The target was an HTH luxR-type domain-containing protein from Anaerolineaceae.

Target sequence: MTQSCLQTTHRNSTLSPAKKTTLTRRQYQCLQLTAAGLTANAIAHRLEISERMVRAHLRDARLRLDARSTAEAVYLALKQNLLE

Starting antibody Fv, numbered sequentially along each chain: VH: DVQLQESGPSLVKPSQTLSLTCSVTGDSISSGAWSWIRKFPGNRLEYMGYVDQFEMTRYNPSLKSRISITRDTSKNQYYLDLNSVTTEDTATYYCANRGLAYWGQGTLVTVSA VL: DIVLTQSPATLSVTPGNSVSLSCRASQSVLPYLHWYQQKSHESPRLLIKFVDDRESGIPSRFSGSGSGTDFTLSINSVETEDFGMYFCQQIKGGRRTFGGGTKLEIK

Computed backbone of the complex, before any changes:
């Protein structure tokens, strides 16, 4: 039934009004340390998780922010007061 | 509307620990990050550091061995401890949110024998 | 360490005239440069964030511009309430430093 496509369109996140984007604890930690100039390897060491997990958290943060790069994600997060 | 208010001693002796409290109303410190800044005689501002919602801290490297910023979310307060002060630590101390859009009124702390 | 050098240290202006305040960084900080105003006996007030993004409630006579290391705060038609100290701040890399300030005073 084609009606489910119309309902999916209603649930499109791009139609969500003015809600503030929220980062998970790990997304926040990884992005904040990236903003401070740490490499993914240094972040992994400091947070005691794998570098692959750091890169995954940064990827998810980029997707949540609709950012094309980690540098853009840092900038957008700072502009939206999601980082300090 | 968010309000920040510094409290603590106005006079501290050299070698002691300067301890200040920032009381926050109108917002919860359990989210965001919360900063301390000081202004020296002669109008020089120095960013001291912050504590965030995950208890991560970042400190000015010039202070890293002497500074501690902590918080108590049950009281909606955060704190500055600056150890081993000298007369060069005489300044007006401000608390502020991390984006520095909201500042306390500032408190003058004089370090003298 | 990123050093911000503000010039001039003092700028005297007759109300109604326009001024430009300079902030120079020892290395590129774009776009992580903010401007603050501090009047006597007041806390600092955020004016401009990220080079040119005026904070809510700040009059349009305040504007910011700049490139990599050279940044300017412009005040068109200075009003008597504008006199006081102006500071630039950089936040690149999580290190936060302020410039030494420019005092804007009545001529």
């Amino acid at each position: 039934m084609t009606q489910s496509c119309l309902q999916t369109t209603h649930r499109n996140s791009t139609l969500s009004p003015a809600k503030k984007t929220t980062l998970t604890r790990r997304q926040y930690q990884c992005l904040q340390l990236t903003a401070a100039g740490l490499t993914a390897n240094a972040i992994a060491h400091r947070l005691e998780i794998s570098e692959r997990m750091v890169r995954a958290h940064l990827r998810d943060a980029r997707l949540r922010l609709d950012a094309r790069s980690t540098a853009e994600a840092v900038y957008l997060a700072l502009k939206q007061n999601l980082l300090e | 509307d968010v309000q920040l208010q510094e409290s603590g001693p106005s006079l501290v002796k050299p070698s002691q620990t300067l301890s200040l409290t920032c009381s926050v109303t109108g917002d919860s410190i359990s989210s965001g990050a919360w900063s301390w800044i000081r202004k020296f005689p002669g109008n020089r501002l120095e960013y001291m550091g912050y504590v965030d919602q995950f208890e991560m801290t970042r400190y000015n490297p010039s202070l890293k061995s002497r500074i501690s910023i902590t918080r108590d979310t049950s009281k909606n307060q955060y704190y500055l401890d600056l150890n081993s002060v000298t007369t060069e630590d005489t300044a007006t101390y401000y608390c502020a949110n991390r984006g520095l859009a909201y500042w306390g009124q500032g408190t003058l702390v004089t370090v003298s024998a | 360490d990123i050093v911000l050098t503000q010039s001039p240290a003092t700028l005297s202006v007759t109300p109604g005239n326009s001024v430009s305040l300079s902030c120079r960084a020892s290395q590129s900080v774009l776009p992580y440069l903010h401007w603050y105003q501090q009047k006597s006996h007041e806390s600092p007030r955020l004016l401009i964030k990220f080079v040119d993004d005026r904070e809510s409630g700040i009059p349009s006579r305040f504007s910011g511009s700049g490139s990599g290391t050279d940044f300017t705060l412009s005040i068109n038609s200075v009003e008597t309430e504008d006199f006081g100290m102006y500071f630039c701040q950089q936040i690149k890399g999580g290190r936060r430093t302020f410039g030494g300030g420019t005092k804007l005073e009545i001529k």

All structures and binding outcomes here are predictions, with no experimental measurements behind them.

The first candidate, heavy A33->Y/heavy R98->N/light Y32->W, was predicted to bind far worse than the starting design. Heavy A33 and R98 had lain against target E84, and light Y32 against target Y75 and L78. The two larger rings may have crowded these sites, but the candidate could not be placed reliably on the target, so the cause remained uncertain.

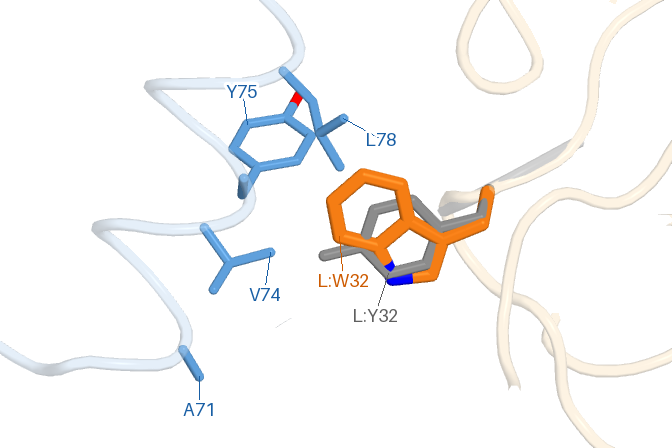
Light Y32->W overlaid on the earlier pose, with the old side chain gray, the new one orange and target A71, V74, Y75 and L78 blue. Each close-up shows one of several predicted models, with close polar atoms joined by dashes; a bond that most other predictions lack is treated as absent in the text.

Heavy T57->D/heavy R58->V/light G93->V, also made on the starting design, was predicted to impair binding. Heavy T57 had made no consistent contact, heavy R58 had rested on target A36, and light G93 had grazed target A35, A36 and G37. No dependable complex emerged to show what the replacements did.

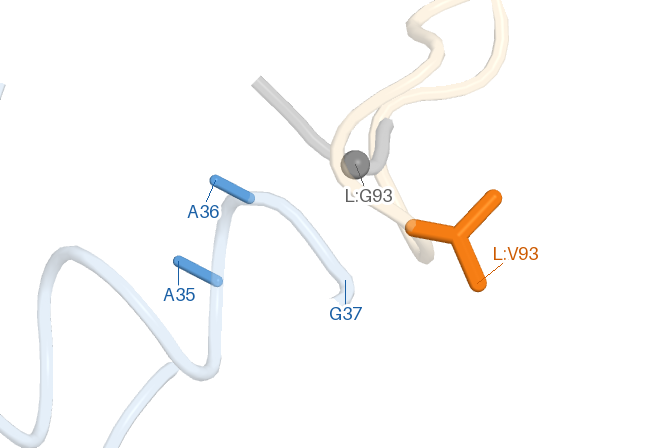
Light G93->V beside target A35, A36 and G37.

With light D53->Y/light R96->E, predicted binding fell far below that of the starting design. Light D53 had formed a salt bridge with target K79, and light R96 a hydrogen bond to the backbone of target E84. The new geometry was uncertain, but removing the lysine's charge partner and putting an acid near the glutamate were both plausible penalties.

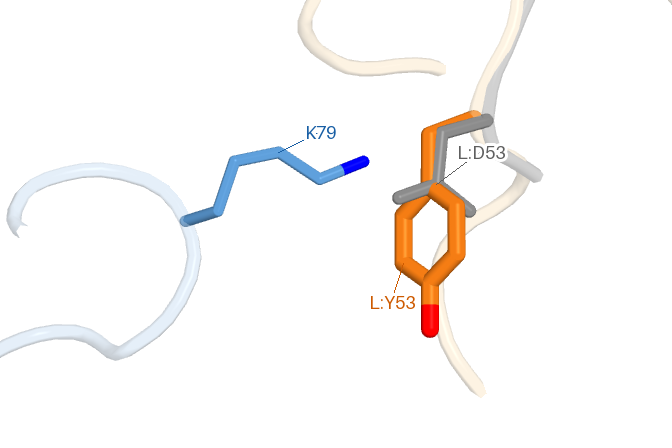
Light D53->Y overlaid on the earlier pose, with target K79.

The candidate heavy Y50->E/heavy G99->R/light R96->K was predicted to bind worse than the starting design. All three original residues had made hydrogen bonds: heavy Y50 to target Q32, the heavy G99 backbone to target E84, and light R96 to the backbone of that glutamate. The edits may have disturbed this polar network, although the modelled complex was too uncertain to tell.

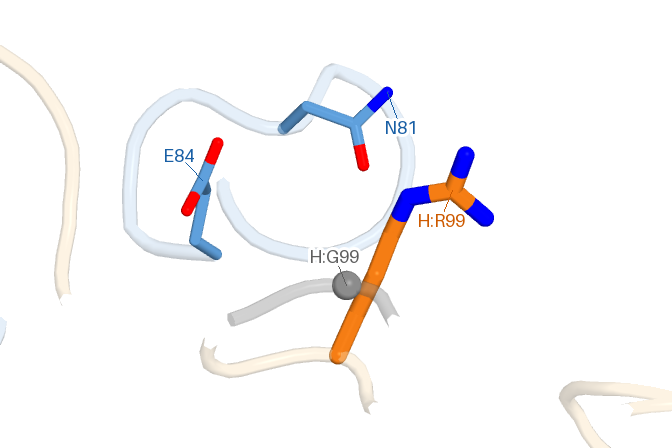
Heavy G99->R with target N81 and E84.

Heavy D52->M/heavy R98->Q left predicted binding essentially unchanged, and the starting design was retained. Heavy D52 had hydrogen-bonded to target Y28, whereas the methionine, in a shifted pose, lay against target Q32, L33 and A36. Heavy Q98 kept the contact with target E84 and added hydrogen bonds to it. The heavy G32 backbone gained bonds to target Y28 and Q32, while heavy Y50 lost its bond to target Q32 and heavy F54 left target R25. Gains and losses appeared to cancel.

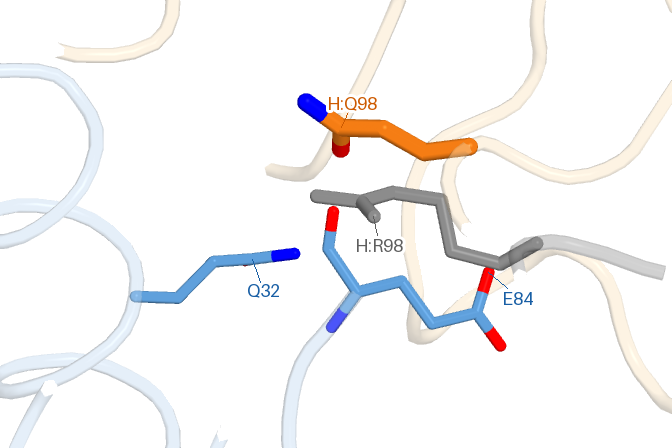
Heavy R98->Q with target Q32 and E84.

Heavy A33->N/heavy Y50->F was predicted to improve binding greatly, and this candidate became the best design so far. Heavy N33 touched target E84, as the alanine had. Lacking the tyrosine hydroxyl, heavy F50 gave up the hydrogen bond to target Q32 and instead lay against both Q32 and E84. The pose shifted, with heavy S35 gaining a hydrogen bond to target E84 and heavy R98 losing contact with it. The plain ring may have allowed a better fit, but neither edit was tested alone.

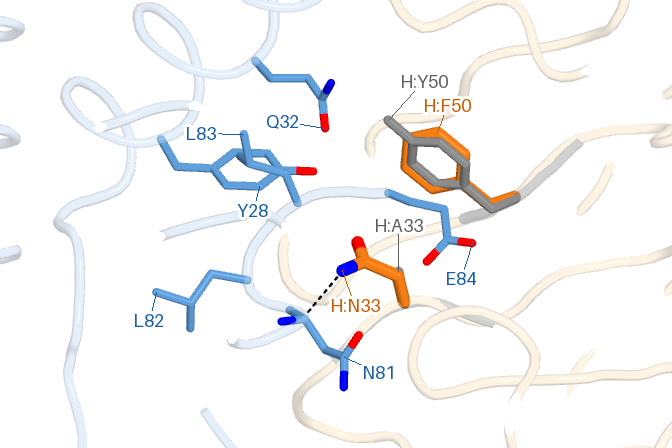
Heavy A33->N/heavy Y50->F with target Y28, Q32 and N81 to E84, the old binder overlaid on the new pose.

Adding heavy S31->Y/light P31->F gave a candidate predicted to bind far worse than the best design so far. Heavy S31 had only brushed target K20, while light P31 had sat against target Y75. No trustworthy placement was obtained. The aromatic rings may have been too bulky, or the light-chain loop may have needed the rigidity of proline.

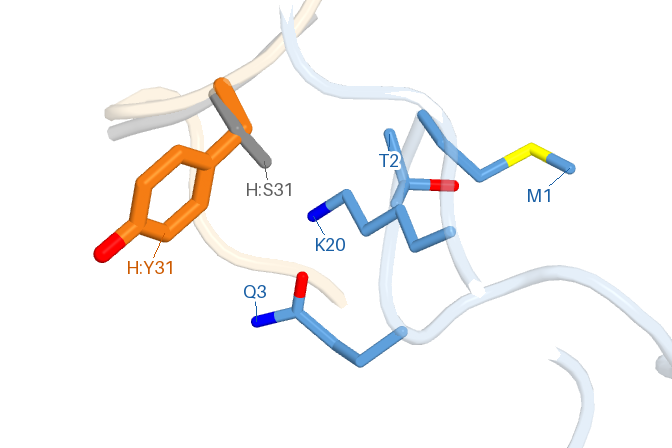
Heavy S31->Y overlaid on the earlier pose, with target M1, T2, Q3 and K20.

In CDR-H2, heavy F50->Y/heavy E55->D/heavy M56->I was predicted to impair binding. Heavy Y50 regained the hydrogen bond to target Q32 and still touched target E84. Heavy I56 reached target Y28 as well as Q29, the methionine's partner, and neither acid at heavy position 55 engaged the target consistently. These contacts did not explain the decline.

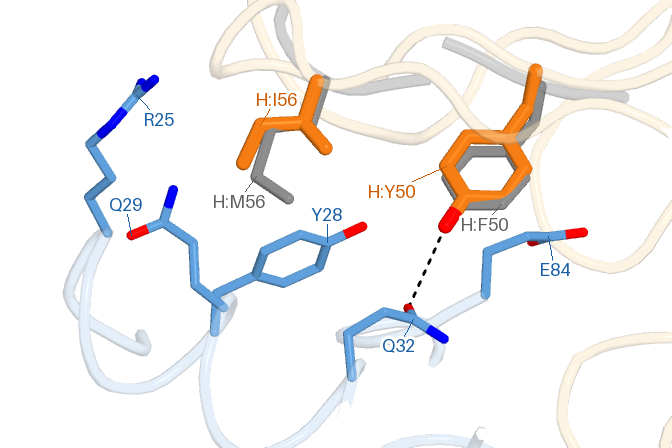
Heavy M56->I/heavy F50->Y with target R25, Y28, Q29, Q32 and E84.

The candidate heavy F54->Y/heavy R58->L/light G93->N was predicted to bind better and became the best design so far. Where heavy R58 had met only target A36, the leucine lay across target Q32, L33 and A36, a largely nonpolar patch of helix suited to an aliphatic side chain. Heavy Y54 stayed against target R25 and Y28, and light N93 remained marginal near target A35 to G37. The heavy T57 backbone gained a hydrogen bond to target R46, although heavy M56 left target Q29 and light R96 lost a salt bridge with target E84. The leucine was a plausible contributor, but its effect was not isolated.

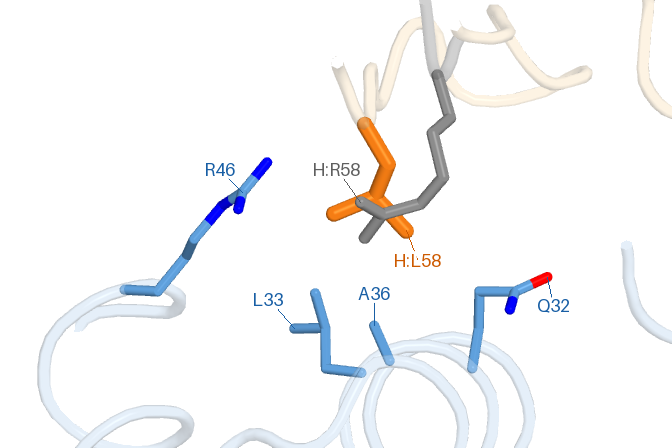
Heavy R58->L with target Q32, L33, A36 and R46.

On that background, heavy I29->V/heavy N33->A/light I91->L was predicted to improve binding, and all three edits were carried forward. The edited residues themselves gained nothing. Heavy position 29 still had no regular partner, and light L91 only skimmed target L78, which the isoleucine had contacted more fully. Heavy A33 lost the asparagine's hydrogen bond to target Y28 and most of its contact with target E84. However, heavy R98 now bonded to target Y28 and touched N81, and heavy M56 returned to target Q29. The smaller alanine may have made room for the arginine.

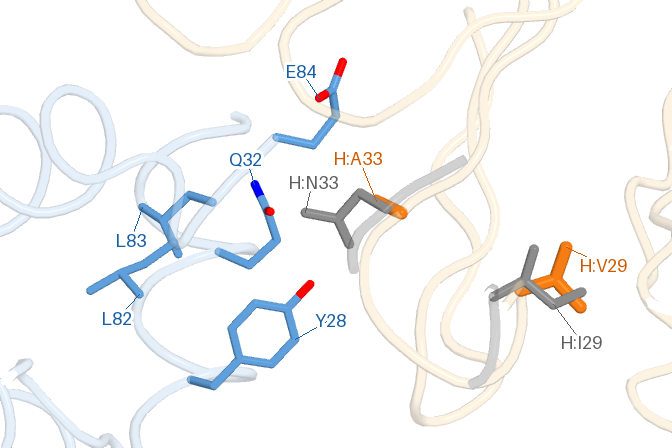
Heavy N33->A/heavy I29->V with target Y28, Q32, L82, L83 and E84.

Heavy F50->Y/heavy Y54->F/light L91->K was predicted to bind far worse than the best design so far. Heavy Y50 again hydrogen-bonded to target Q32, heavy F54 kept the contacts with target R25 and Y28, and light K91 exchanged a faint contact with target L78 for a salt bridge with target E84. Meanwhile, heavy R98 moved against target E84 and lost its bonds to target Y28 and the L82 backbone. That loss, or the cost of burying polar groups, may have outweighed the new bonds.

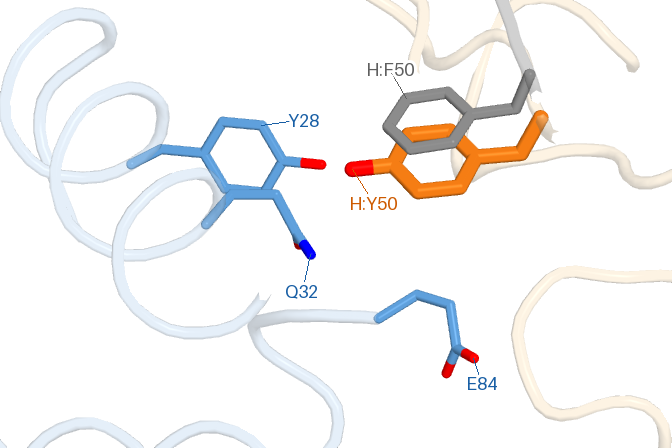
Heavy F50->Y with target Y28, Q32 and E84.

For heavy F50->I/heavy G99->S/light G94->A, the prediction was much worse binding. Heavy F50 had lain against target Q32 and E84, the heavy G99 backbone had bonded to target E84, and light G94 had made a backbone-to-backbone hydrogen bond with target A35. The candidate had no well-defined binding mode. Isoleucine lacks the flat face of the ring, and the glycines may have allowed close approaches or backbone angles that larger residues could not.

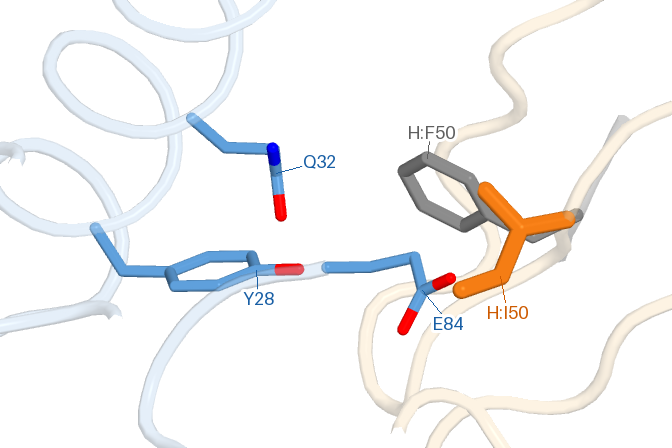
Heavy F50->I overlaid on the earlier pose, with target Y28, Q32 and E84.

Heavy S35->H/heavy T57->E/heavy L100->H was predicted to impair binding. Heavy S35 and L100 had both been at the fringe of target E84; heavy H35 now hydrogen-bonded to it, while heavy H100 made no lasting contact. Heavy E57 preserved the backbone bond to target R46. Heavy R98 traded its bonds to target Y28 and the L82 backbone for a salt bridge with target E84, and heavy G99 lost its bond to that glutamate. The new interactions seemed to be worth less than those displaced.

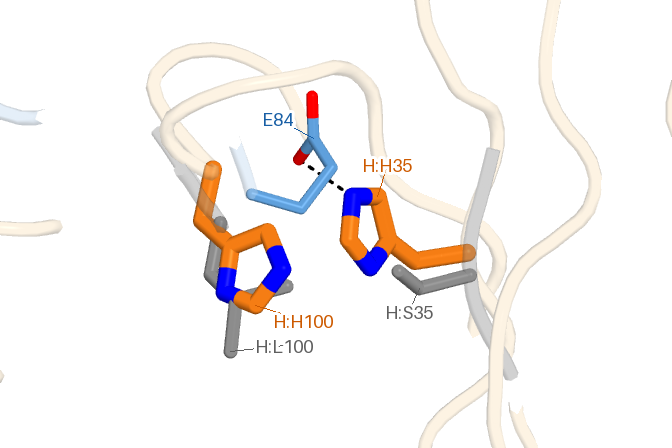
Heavy S35->H/heavy L100->H with target E84.

The candidate carrying heavy T57->D/heavy R98->T/light G94->W was predicted to bind far worse. Heavy D57 kept the backbone bond to target R46, but the short heavy T98 reached only target N81, giving up Y28, L82 and L83. Light W94 lost the glycine's backbone bond to target A35 and settled on target A36, which heavy L58 no longer touched. Light R96 regained a bond to the target E84 backbone. Both the lost reach of arginine and crowding by tryptophan could have contributed.

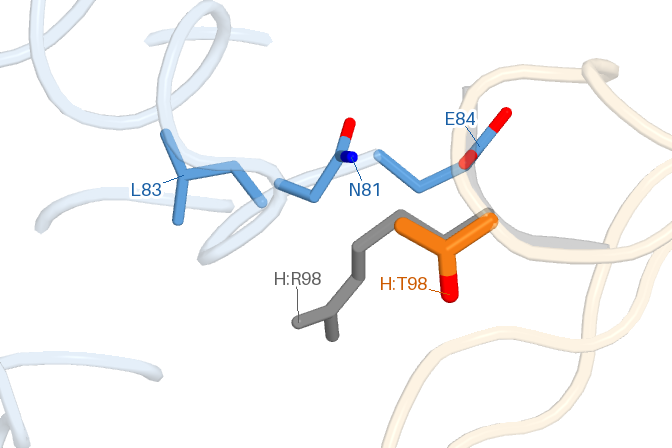
Heavy R98->T with target N81, L83 and E84, the old binder overlaid on the new pose.

Heavy Y54->F/light F50->Y/light D53->G was predicted to impair binding relative to the best design so far. Heavy F54 retained the contacts with target R25 and Y28. Light Y50 stayed against target Y75 and K79 but lost L78, and light G53 could not form the salt bridge with target K79. Heavy R98 also slipped from target Y28 and L82 toward E84. A looser hold on target L78 and K79 was one likely cause.

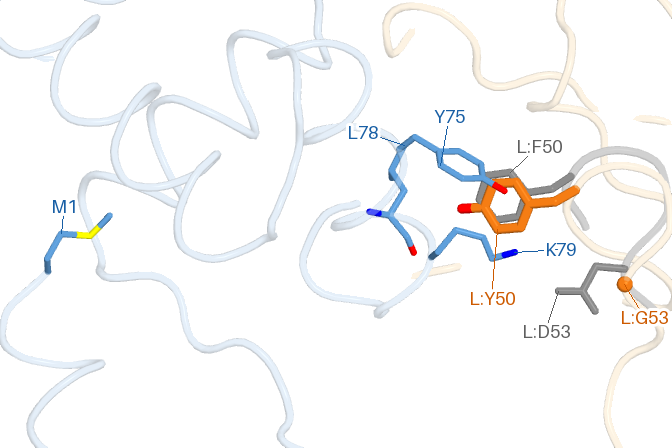
Light F50->Y/light D53->G with target M1, Y75, L78 and K79.

The best design overall was the tenth candidate, which had a confidently modelled interface and was predicted to bind far better than the starting design. It carried heavy I29->V/heavy Y50->F/heavy F54->Y/heavy R58->L/light I91->L/light G93->N, with heavy position 33 back at alanine.

Final sequence: VH: DVQLQESGPSLVKPSQTLSLTCSVTGDSVSSGAWSWIRKFPGNRLEYMGFVDQYEMTLYNPSLKSRISITRDTSKNQYYLDLNSVTTEDTATYYCANRGLAYWGQGTLVTVSA VL: DIVLTQSPATLSVTPGNSVSLSCRASQSVLPYLHWYQQKSHESPRLLIKFVDDRESGIPSRFSGSGSGTDFTLSINSVETEDFGMYFCQQLKNGRRTFGGGTKLEIK

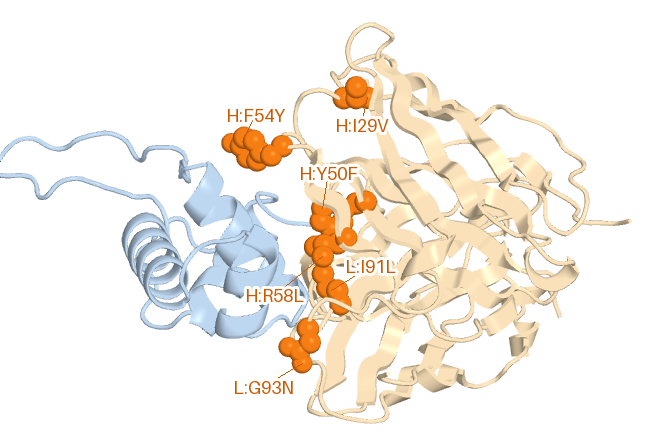
The whole final complex, with the target pale blue, the binder pale orange and side chains that differ from the start as orange spheres.

Because edits were made in groups, the preferences of single positions remained inferences. Along the target helix from R25 to A36, the predictions favored a largely aromatic and aliphatic surface: phenylalanine at heavy 50 against target Q32, a ring at heavy 54 against target R25 and Y28, methionine at heavy 56, and leucine at heavy 58 over target L33 and A36. Heavy D52 and R98 supplied hydrogen bonds to target Y28, and the long arginine, accompanied by a small residue at heavy 33, also reached target N81 to L83. The favored designs kept light P31, Y32 and F50 around target Y75 and L78, an acid at light 53 for target K79, arginine at light 96 for target E84, and glycines at heavy 99 and light 94 for backbone hydrogen bonds.

The predictions disfavored candidates that restored the hydroxyl or removed the ring at heavy 50, enlarged light 31 or 32, replaced those glycines, or broke the charge pairs. They also disfavored added polar contacts to target E84 when these came at the expense of the bonds from heavy R98 to target Y28 and L82.